Engineer: The target is maltose O-acetyltransferase from Bacteroidales: MNETKKDIIKMMRNGEPVSMADPDYATAAAVIAETWKKCEEINCVPNSFAELHDVIVEKLGIALPKSSNIVQPFHIDMASGLEIGENVFINYNCSMMSCGGIIIEDNVQIGPNVMLVTTNHDFTKREWVLHKPITIKKGAWIGGRSLILPGVTIGKNAVVAGGAVVTKDVEPNTIVGGNPAKVIKRL

The starting minibinder is: SSAESYRLLLQQIRYGAFVFFDAEDMLEKAISLEEFESMMDQVKDEVLAEVYERVRNQFVAFAKEFSSSPDGALDPQEFMRFMQQLADQ

Computed backbone of the complex, before any changes:
């Protein structure tokens, strides 16, 4: 019979609570550690934009369209959690905690030093982690040094002003800013 | 090829054209033609001259029609619209 091992990575992607004390958590921990190692290998060597695209695909296995790029240095927790569309440009020093799933649709621009976080902890039982996906819809622009929190959808053509902390969904065709981010302007 | 030149120019522009602004001060950084050219010049030797000139002329035409500045510079919102237009090609 069946020793049922939990598919921790699938649970993370589905938003099911996961305990880091669970012995099965080691499978996700190993993937995260290997992904970080690959990011460091890339980050330690200068690359042209053309070289960088190819190195990212080869080392991380991300299905990165030729029209898209992620400028080094960067950190990604889990390559399988990151889906990137056409004509996406992610500038340098970005961190993508992608275990909960990050979908970046076509024509999105992400400024430098942006952090996308899909992981949180249960406030009472701190060893439990909770994941909620981030979706950045077509044509959105994320200003530099912004923080996007778990579960947020950035609407089509929306703008996040630099330095913002986005705690809630952003409506399409709006500009938000500040901490917490609030609507500044409608486009 | 033309497609490769265009792709490289667009990536270089996106690399150089991030906008960082305080939520309280959304109005400050406009991108002039000179600044736009400076972004593109980083890869000028790696792209076809005809593609470089085509993208430069698109900036000039867009600015002439849509810029709110008498100098033809694009504020952040105008520049984002321009970048979207380039990406849609």

Analyst: All structures and binding effects here are computed from a model's assessment of the interface, not measured.

Engineer: Binder Gln77, in helix 4, rests against target Leu187. How does Gln77 to Phe affect binding?

Analyst: Predicted binding improves, and this design becomes the parent. Phe77 keeps target Leu187 and adds Ile175, so the ring probably suits this hydrophobic patch better than an amide.

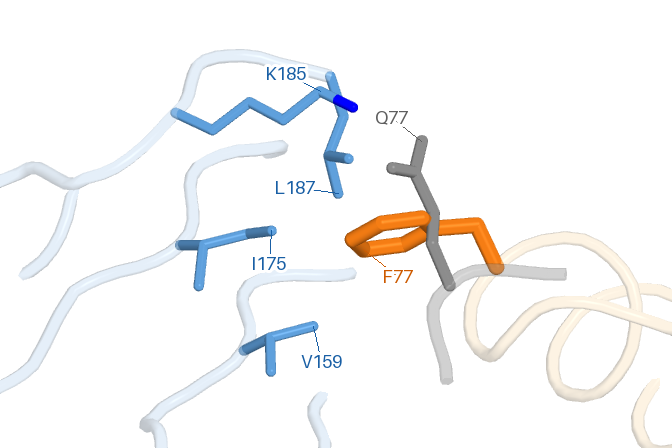
Gln77 to Phe near target Ile175 and Leu187, with the old side chain gray, the new one orange and target residues blue. These views use one predicted model apiece and draw its polar contacts as dashes; only those that persist from model to model count as bonds in the text.

Engineer: Neighbouring Pro76 has no lasting target contact. Is Pro76 to Leu better, worse or equivalent?

Analyst: It gives a better predicted binder and is kept. Leu76 reaches target Trp141, plausibly covering more of its aromatic surface. Binder Arg14 and Gln84 also gain hydrogen bonds to target Asn107.

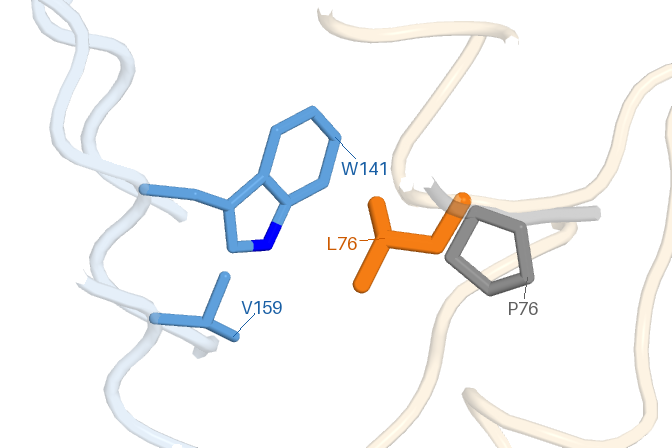
Pro76 to Leu, with target Trp141 and Val159.

Engineer: In helix 1, binder Leu8 lies against target Phe49. Does Leu8 to Val enhance binding?

Analyst: No, predicted binding drops sharply, so Leu8 stays. Valine only grazes target Phe49 and Ala50, and is probably too short to pack well there.

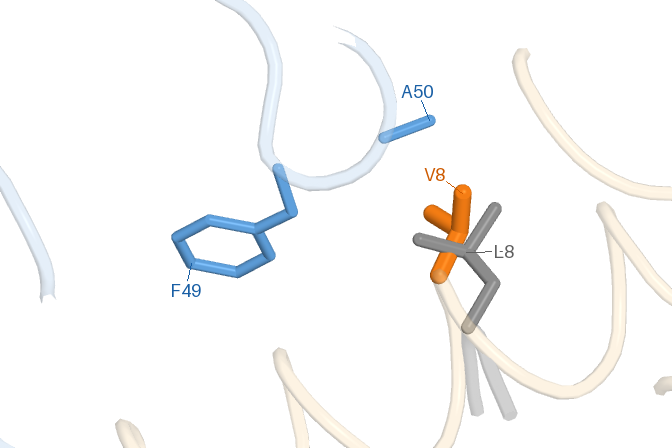
Leu8 to Val, with target Phe49 and Ala50.

Engineer: Binder Ala87, in helix 4, touches the target's Asn87. Would binding suffer with Ala87 to Gln?

Analyst: Yes, it is expected to suffer, and the edit is dropped. Glutamine adds a hydrogen bond to target Asn107, but binder Arg14 loses its bond there and Gln84 its packing. The long side chain may crowd them.

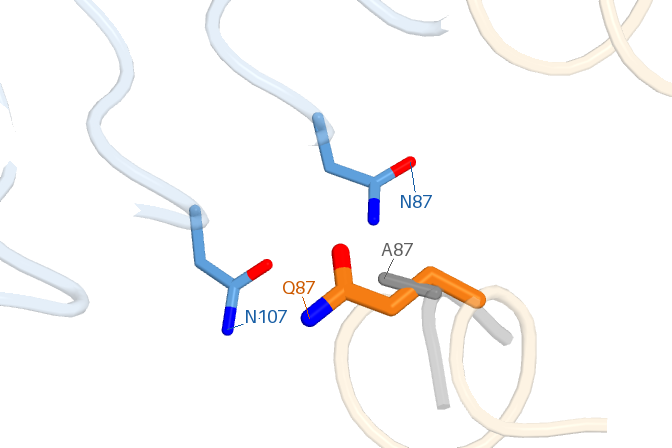
Ala87 to Gln, with target Asn87 and Asn107.

Engineer: Binder Tyr15, in helix 1, contacts target Phe49, Val71, Phe89, Asn91 and Tyr92, with a backbone hydrogen bond to Asn91. Characterise Tyr15 to Met.

Analyst: Modelled binding is severely impaired, so Tyr15 stays. Methionine holds target Phe49, Val71 and Phe89 but loses Asn91 and Tyr92. A thin, flexible chain apparently cannot replace the ring across this aromatic surface.

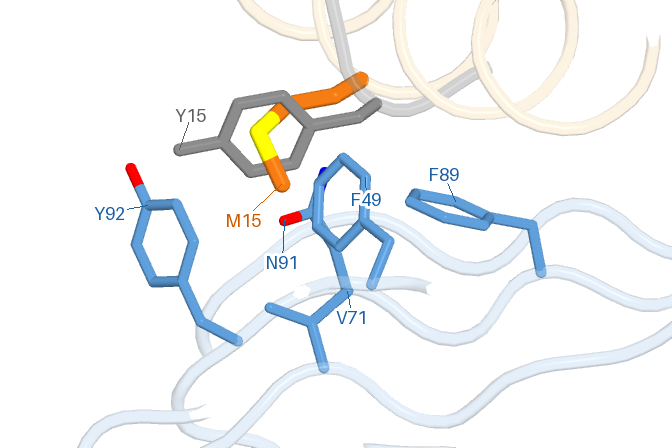
Tyr15 to Met, with target Phe49, Val71, Phe89, Asn91 and Tyr92.

Engineer: Binder Gln84, in helix 4, packs against and hydrogen-bonds to target Asn107. How does Gln84 to His compare with the parent?

Analyst: It is a worse predicted binder and is set aside. Histidine keeps the bond but loses the packing, perhaps because its rigid ring adapts less easily.

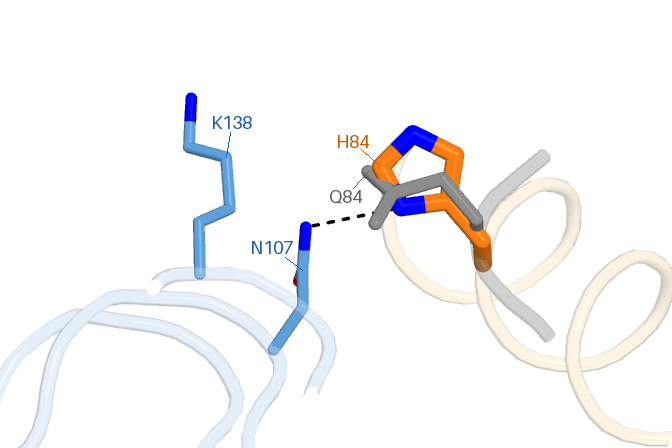
Gln84 to His, with target Asn107 and Lys138.

Engineer: Binder Arg14, in helix 1, lies along target Phe89 and Gln109 and hydrogen-bonds to Asn107 and Gln109. Does Arg14 to Met strengthen binding?

Analyst: No, it reduces predicted binding, so Arg14 remains. Methionine preserves the packing without the hydrogen bonds, suggesting that a polar tip matters here.

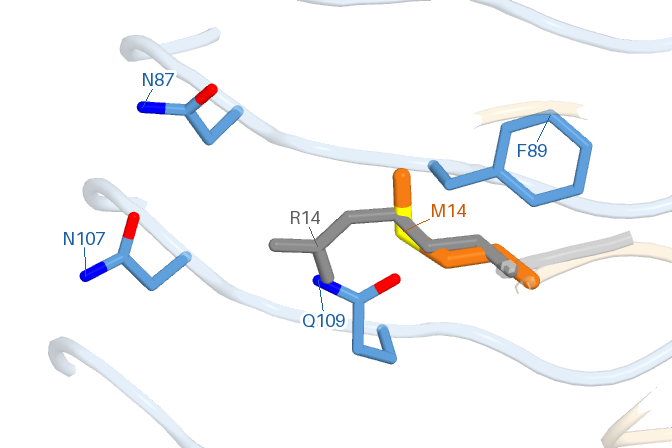
Arg14 to Met, with target Phe89, Asn107 and Gln109.

Engineer: Binder Met83, in helix 4, only brushes target Asn107. Would Met83 to Ser hurt binding?

Analyst: Yes, computed binding suffers, and the parent stands. Serine hydrogen-bonds to target Gln109, but binder Arg14 loses its bonds to target Asn107 and Gln109, and binder Gln84 its bond to Asn107. Methionine's bulk may help position those neighbours.

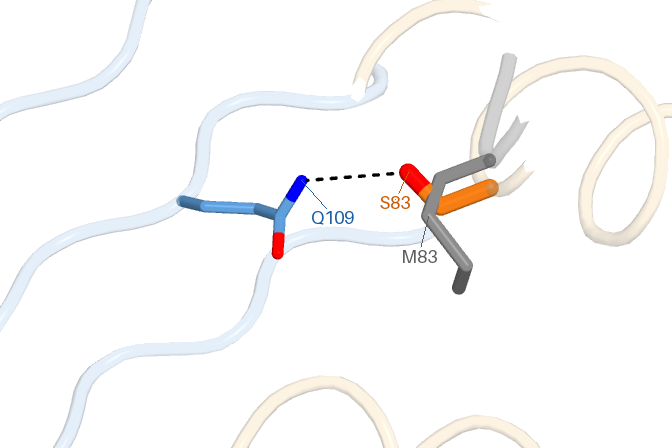
Met83 to Ser, with target Gln109.

Engineer: Binder Arg7, in helix 1, touches target Lys66, binder Arg14 bonds to target Asn107 and Gln109, and binder Leu76 meets target Trp141. What comes of combining Arg7 to Asp, Arg14 to Lys and Leu76 to Ile?

Analyst: Predicted binding is greatly impaired, and none is kept. Asp7 has no stable contact, Lys14 hydrogen-bonds to target Asn87 instead, and Ile76 still meets target Trp141. Losing the Lys66 contact may contribute, but the edits' effects cannot be separated.

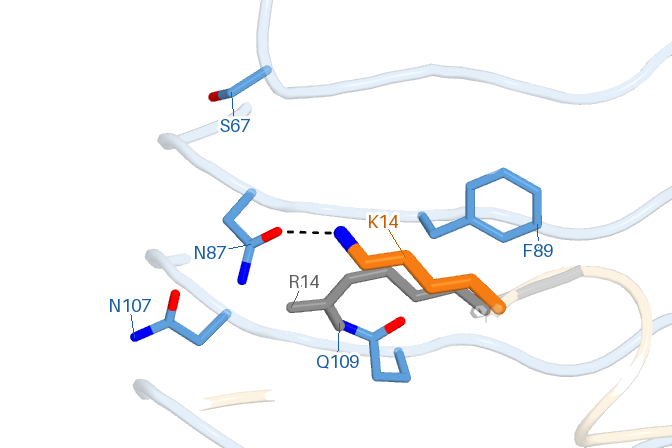
Arg14 to Lys, with target Asn87, Phe89, Asn107 and Gln109.

Engineer: Back at binder Leu8, against target Phe49, is Leu8 to Lys better, worse or equivalent?

Analyst: Far worse in the prediction, so leucine stays. Lysine makes no sustained target contact. Together with valine, this suggests that Phe49 needs a hydrophobic partner with enough reach.

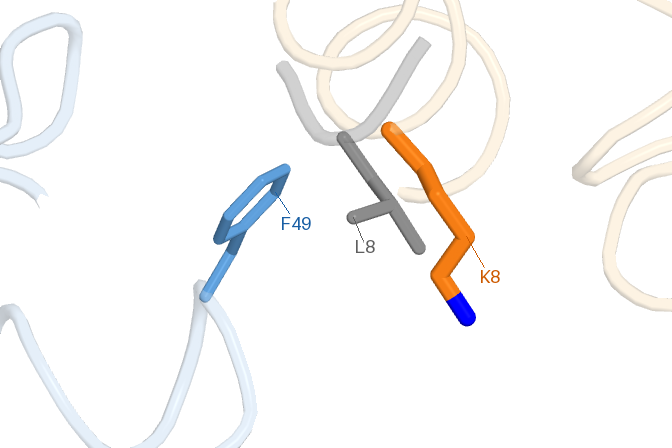
Leu8 to Lys, with target Phe49.

Engineer: Binder Phe18, in helix 1, covers target Gln109, Ile110, Gly111, Pro112 and Trp141. Does Phe18 to Thr enhance binding?

Analyst: Yes, modelled binding improves, making this the parent. Threonine keeps target Gln109, Ile110 and Trp141 and hydrogen-bonds to Asn91, so a small hydroxyl-bearing residue seems to suit this partly polar spot. Binder Arg14 trades its bonds to target Asn107 and Gln109 for Asn87, so those earlier bonds appear replaceable.

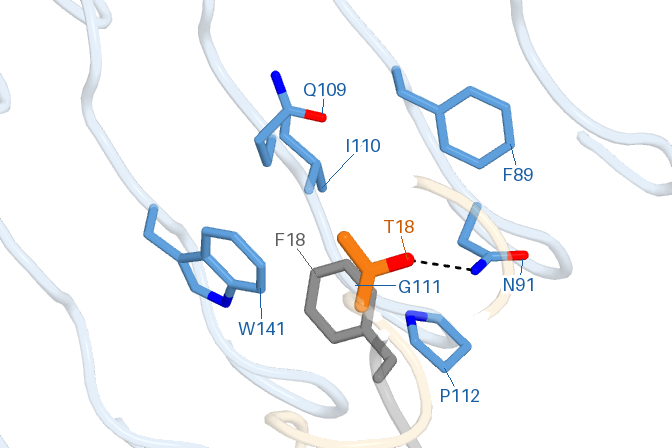
Phe18 to Thr, with target Asn91, Gln109, Ile110 and Trp141.

Engineer: Binder loop residue Ala23 skims target Arg145 and Gly162, while binder Ala87 touches target Asn87. Would binding suffer with Ala23 to Gly plus Ala87 to Asn?

Analyst: No, it is predicted to improve, and both carry forward. Gly23 just brushes target Gly162. The binder's new Asn87 still touches target Asn87 and hydrogen-bonds to Asn107. This shorter amide may fit where glutamine does not, or glycine may relax the loop, but neither edit is isolated.

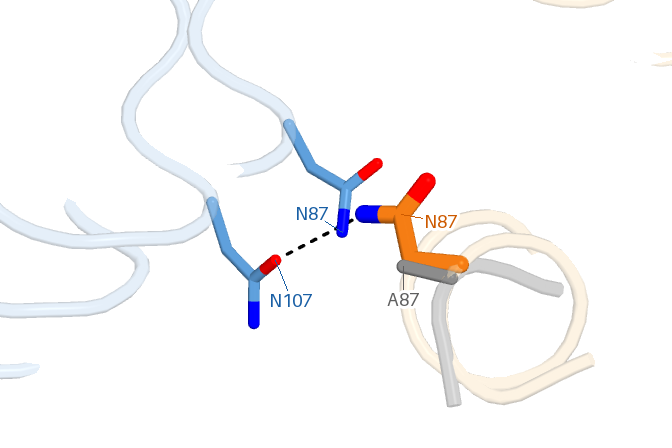
Ala87 to Asn, with target Asn87 and Asn107.

Engineer: Binder Arg14 now bonds to target Asn87 and the Ser67 backbone. In the binder's loop, Glu24 grazes target Arg145 and Gly162, and Leu27 contacts target Ile175. Characterise Arg14 to Thr with Glu24 to Leu and Leu27 to Tyr.

Analyst: Computed binding is impaired, so the parent stays. Thr14 retains only target Phe89, Leu24 makes just glancing contacts, and Tyr27 adds target Ile184. The bonds lost at position 14 may outweigh gains in the loop, though any of the edits could contribute.

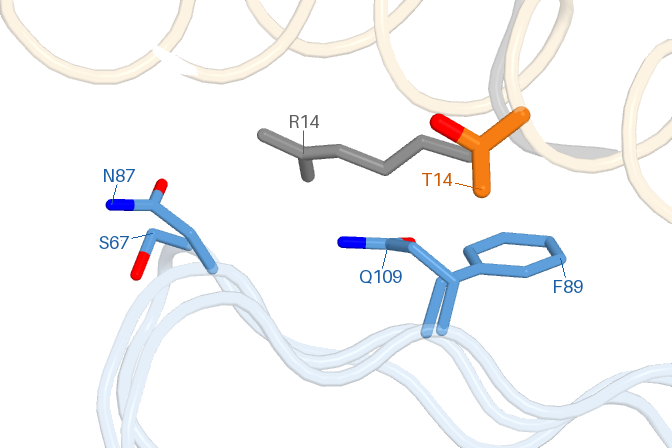
Arg14 to Thr, with target Ser67, Asn87, Phe89 and Gln109.

Engineer: Binder Arg14 has those same partners, and loop residue Phe21 leans on target Trp141. How do you rate Arg14 to Tyr with Phe21 to Val?

Analyst: As a much worse predicted binder, so neither is kept. Tyr14 bonds to target Gln109 in place of Ser67 and Asn87. Val21 leaves target Trp141 for Pro112 and a backbone bond with Gly144. Either the lost positive charge or the lost aromatic packing could be responsible.

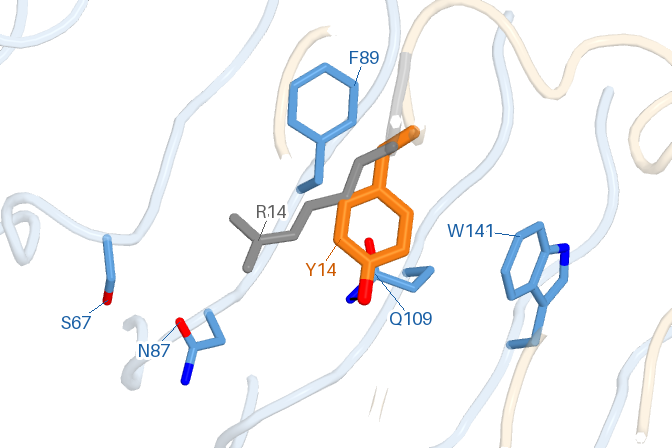
Arg14 to Tyr, with target Ser67, Asn87, Phe89 and Gln109.

Engineer: Does Arg14 to Lys alone, replacing the side chain bonded to target Ser67 and Asn87, enhance binding?

Analyst: No, predicted binding is about the same, and the parent keeps arginine. Lysine lies along target Phe89 and Gln109 without those bonds, so length and positive charge may matter more than any particular bond. This hints that Asp7 or Ile76 harms the earlier lysine design, although its parent differs.

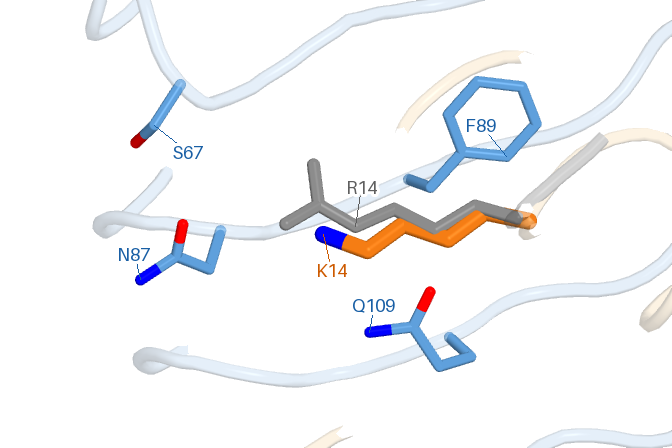
Arg14 to Lys, with target Ser67, Asn87, Phe89 and Gln109.

Engineer: Binder Val19, in helix 1, scarcely reaches target Asn91, Tyr92 and Pro112. Binder loop residue Asp22 touches target Pro112 and bonds to the Gly144 backbone. Binder Phe77 contacts target Val159, Ile175 and Leu187. Would Val19 to Leu, Asp22 to Ser and Phe77 to Tyr together weaken binding?

Analyst: No, binding is expected to improve, and all are kept. Leu19 now packs against target Asn91, Tyr92 and Pro112. Ser22 keeps target Pro112 and the backbone-to-backbone bond with Gly144, but loses the side-chain bond. Tyr77 retains only target Leu187, and binder Leu8 loses its packing with target Phe49. Leu19's longer reach is a plausible source of the gain, but it is not isolated.

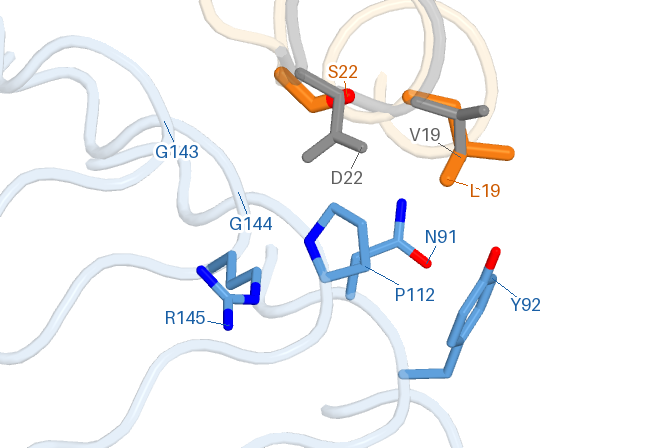
Asp22 to Ser and Val19 to Leu, with target Asn91, Tyr92, Pro112 and Gly144.

Engineer: Which design is best overall?

Analyst: That last one, which has a confidently modelled interface and is predicted to bind far better than the start: SSAESYRLLLQQIRYGATLFFSGEDMLEKAISLEEFESMMDQVKDEVLAEVYERVRNQFVAFAKEFSSSPDGALDLYEFMRFMQQLNDQ

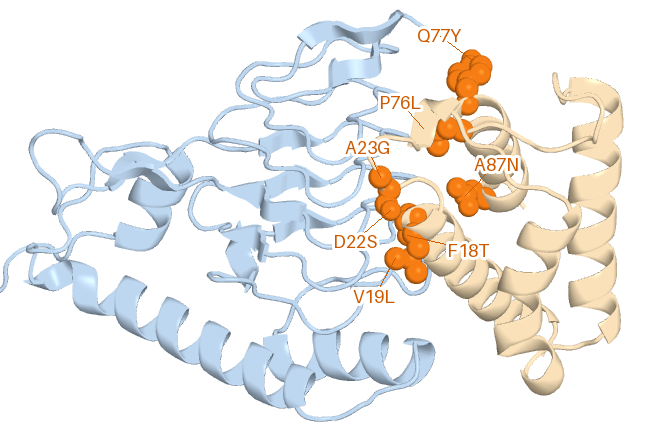
The final complex, with the target pale blue, the binder pale orange and side chains that differ from the start as orange spheres.

Engineer: What does this target want from a binder?

Analyst: On binder helix 1, the predictions favor aromatic Tyr15 against target Phe49, Phe89 and Tyr92, a long positive side chain at 14, and small, polar Thr18 beside target Asn91. On helix 4, they favor hydrophobic Leu76 against target Trp141, a ring at 77 by target Leu187, and keeping binder Met83 and Gln84. Binder Leu19, Ser22, Gly23 and Asn87 are supported only in combinations.

They argue against shortening or charging binder Leu8, even though its contact fades in the final design, and against replacing Tyr15's ring or Arg14's charged tip with methionine. A new hydrogen bond is no guarantee of better predicted binding, as binder Ser83 and Gln87 show.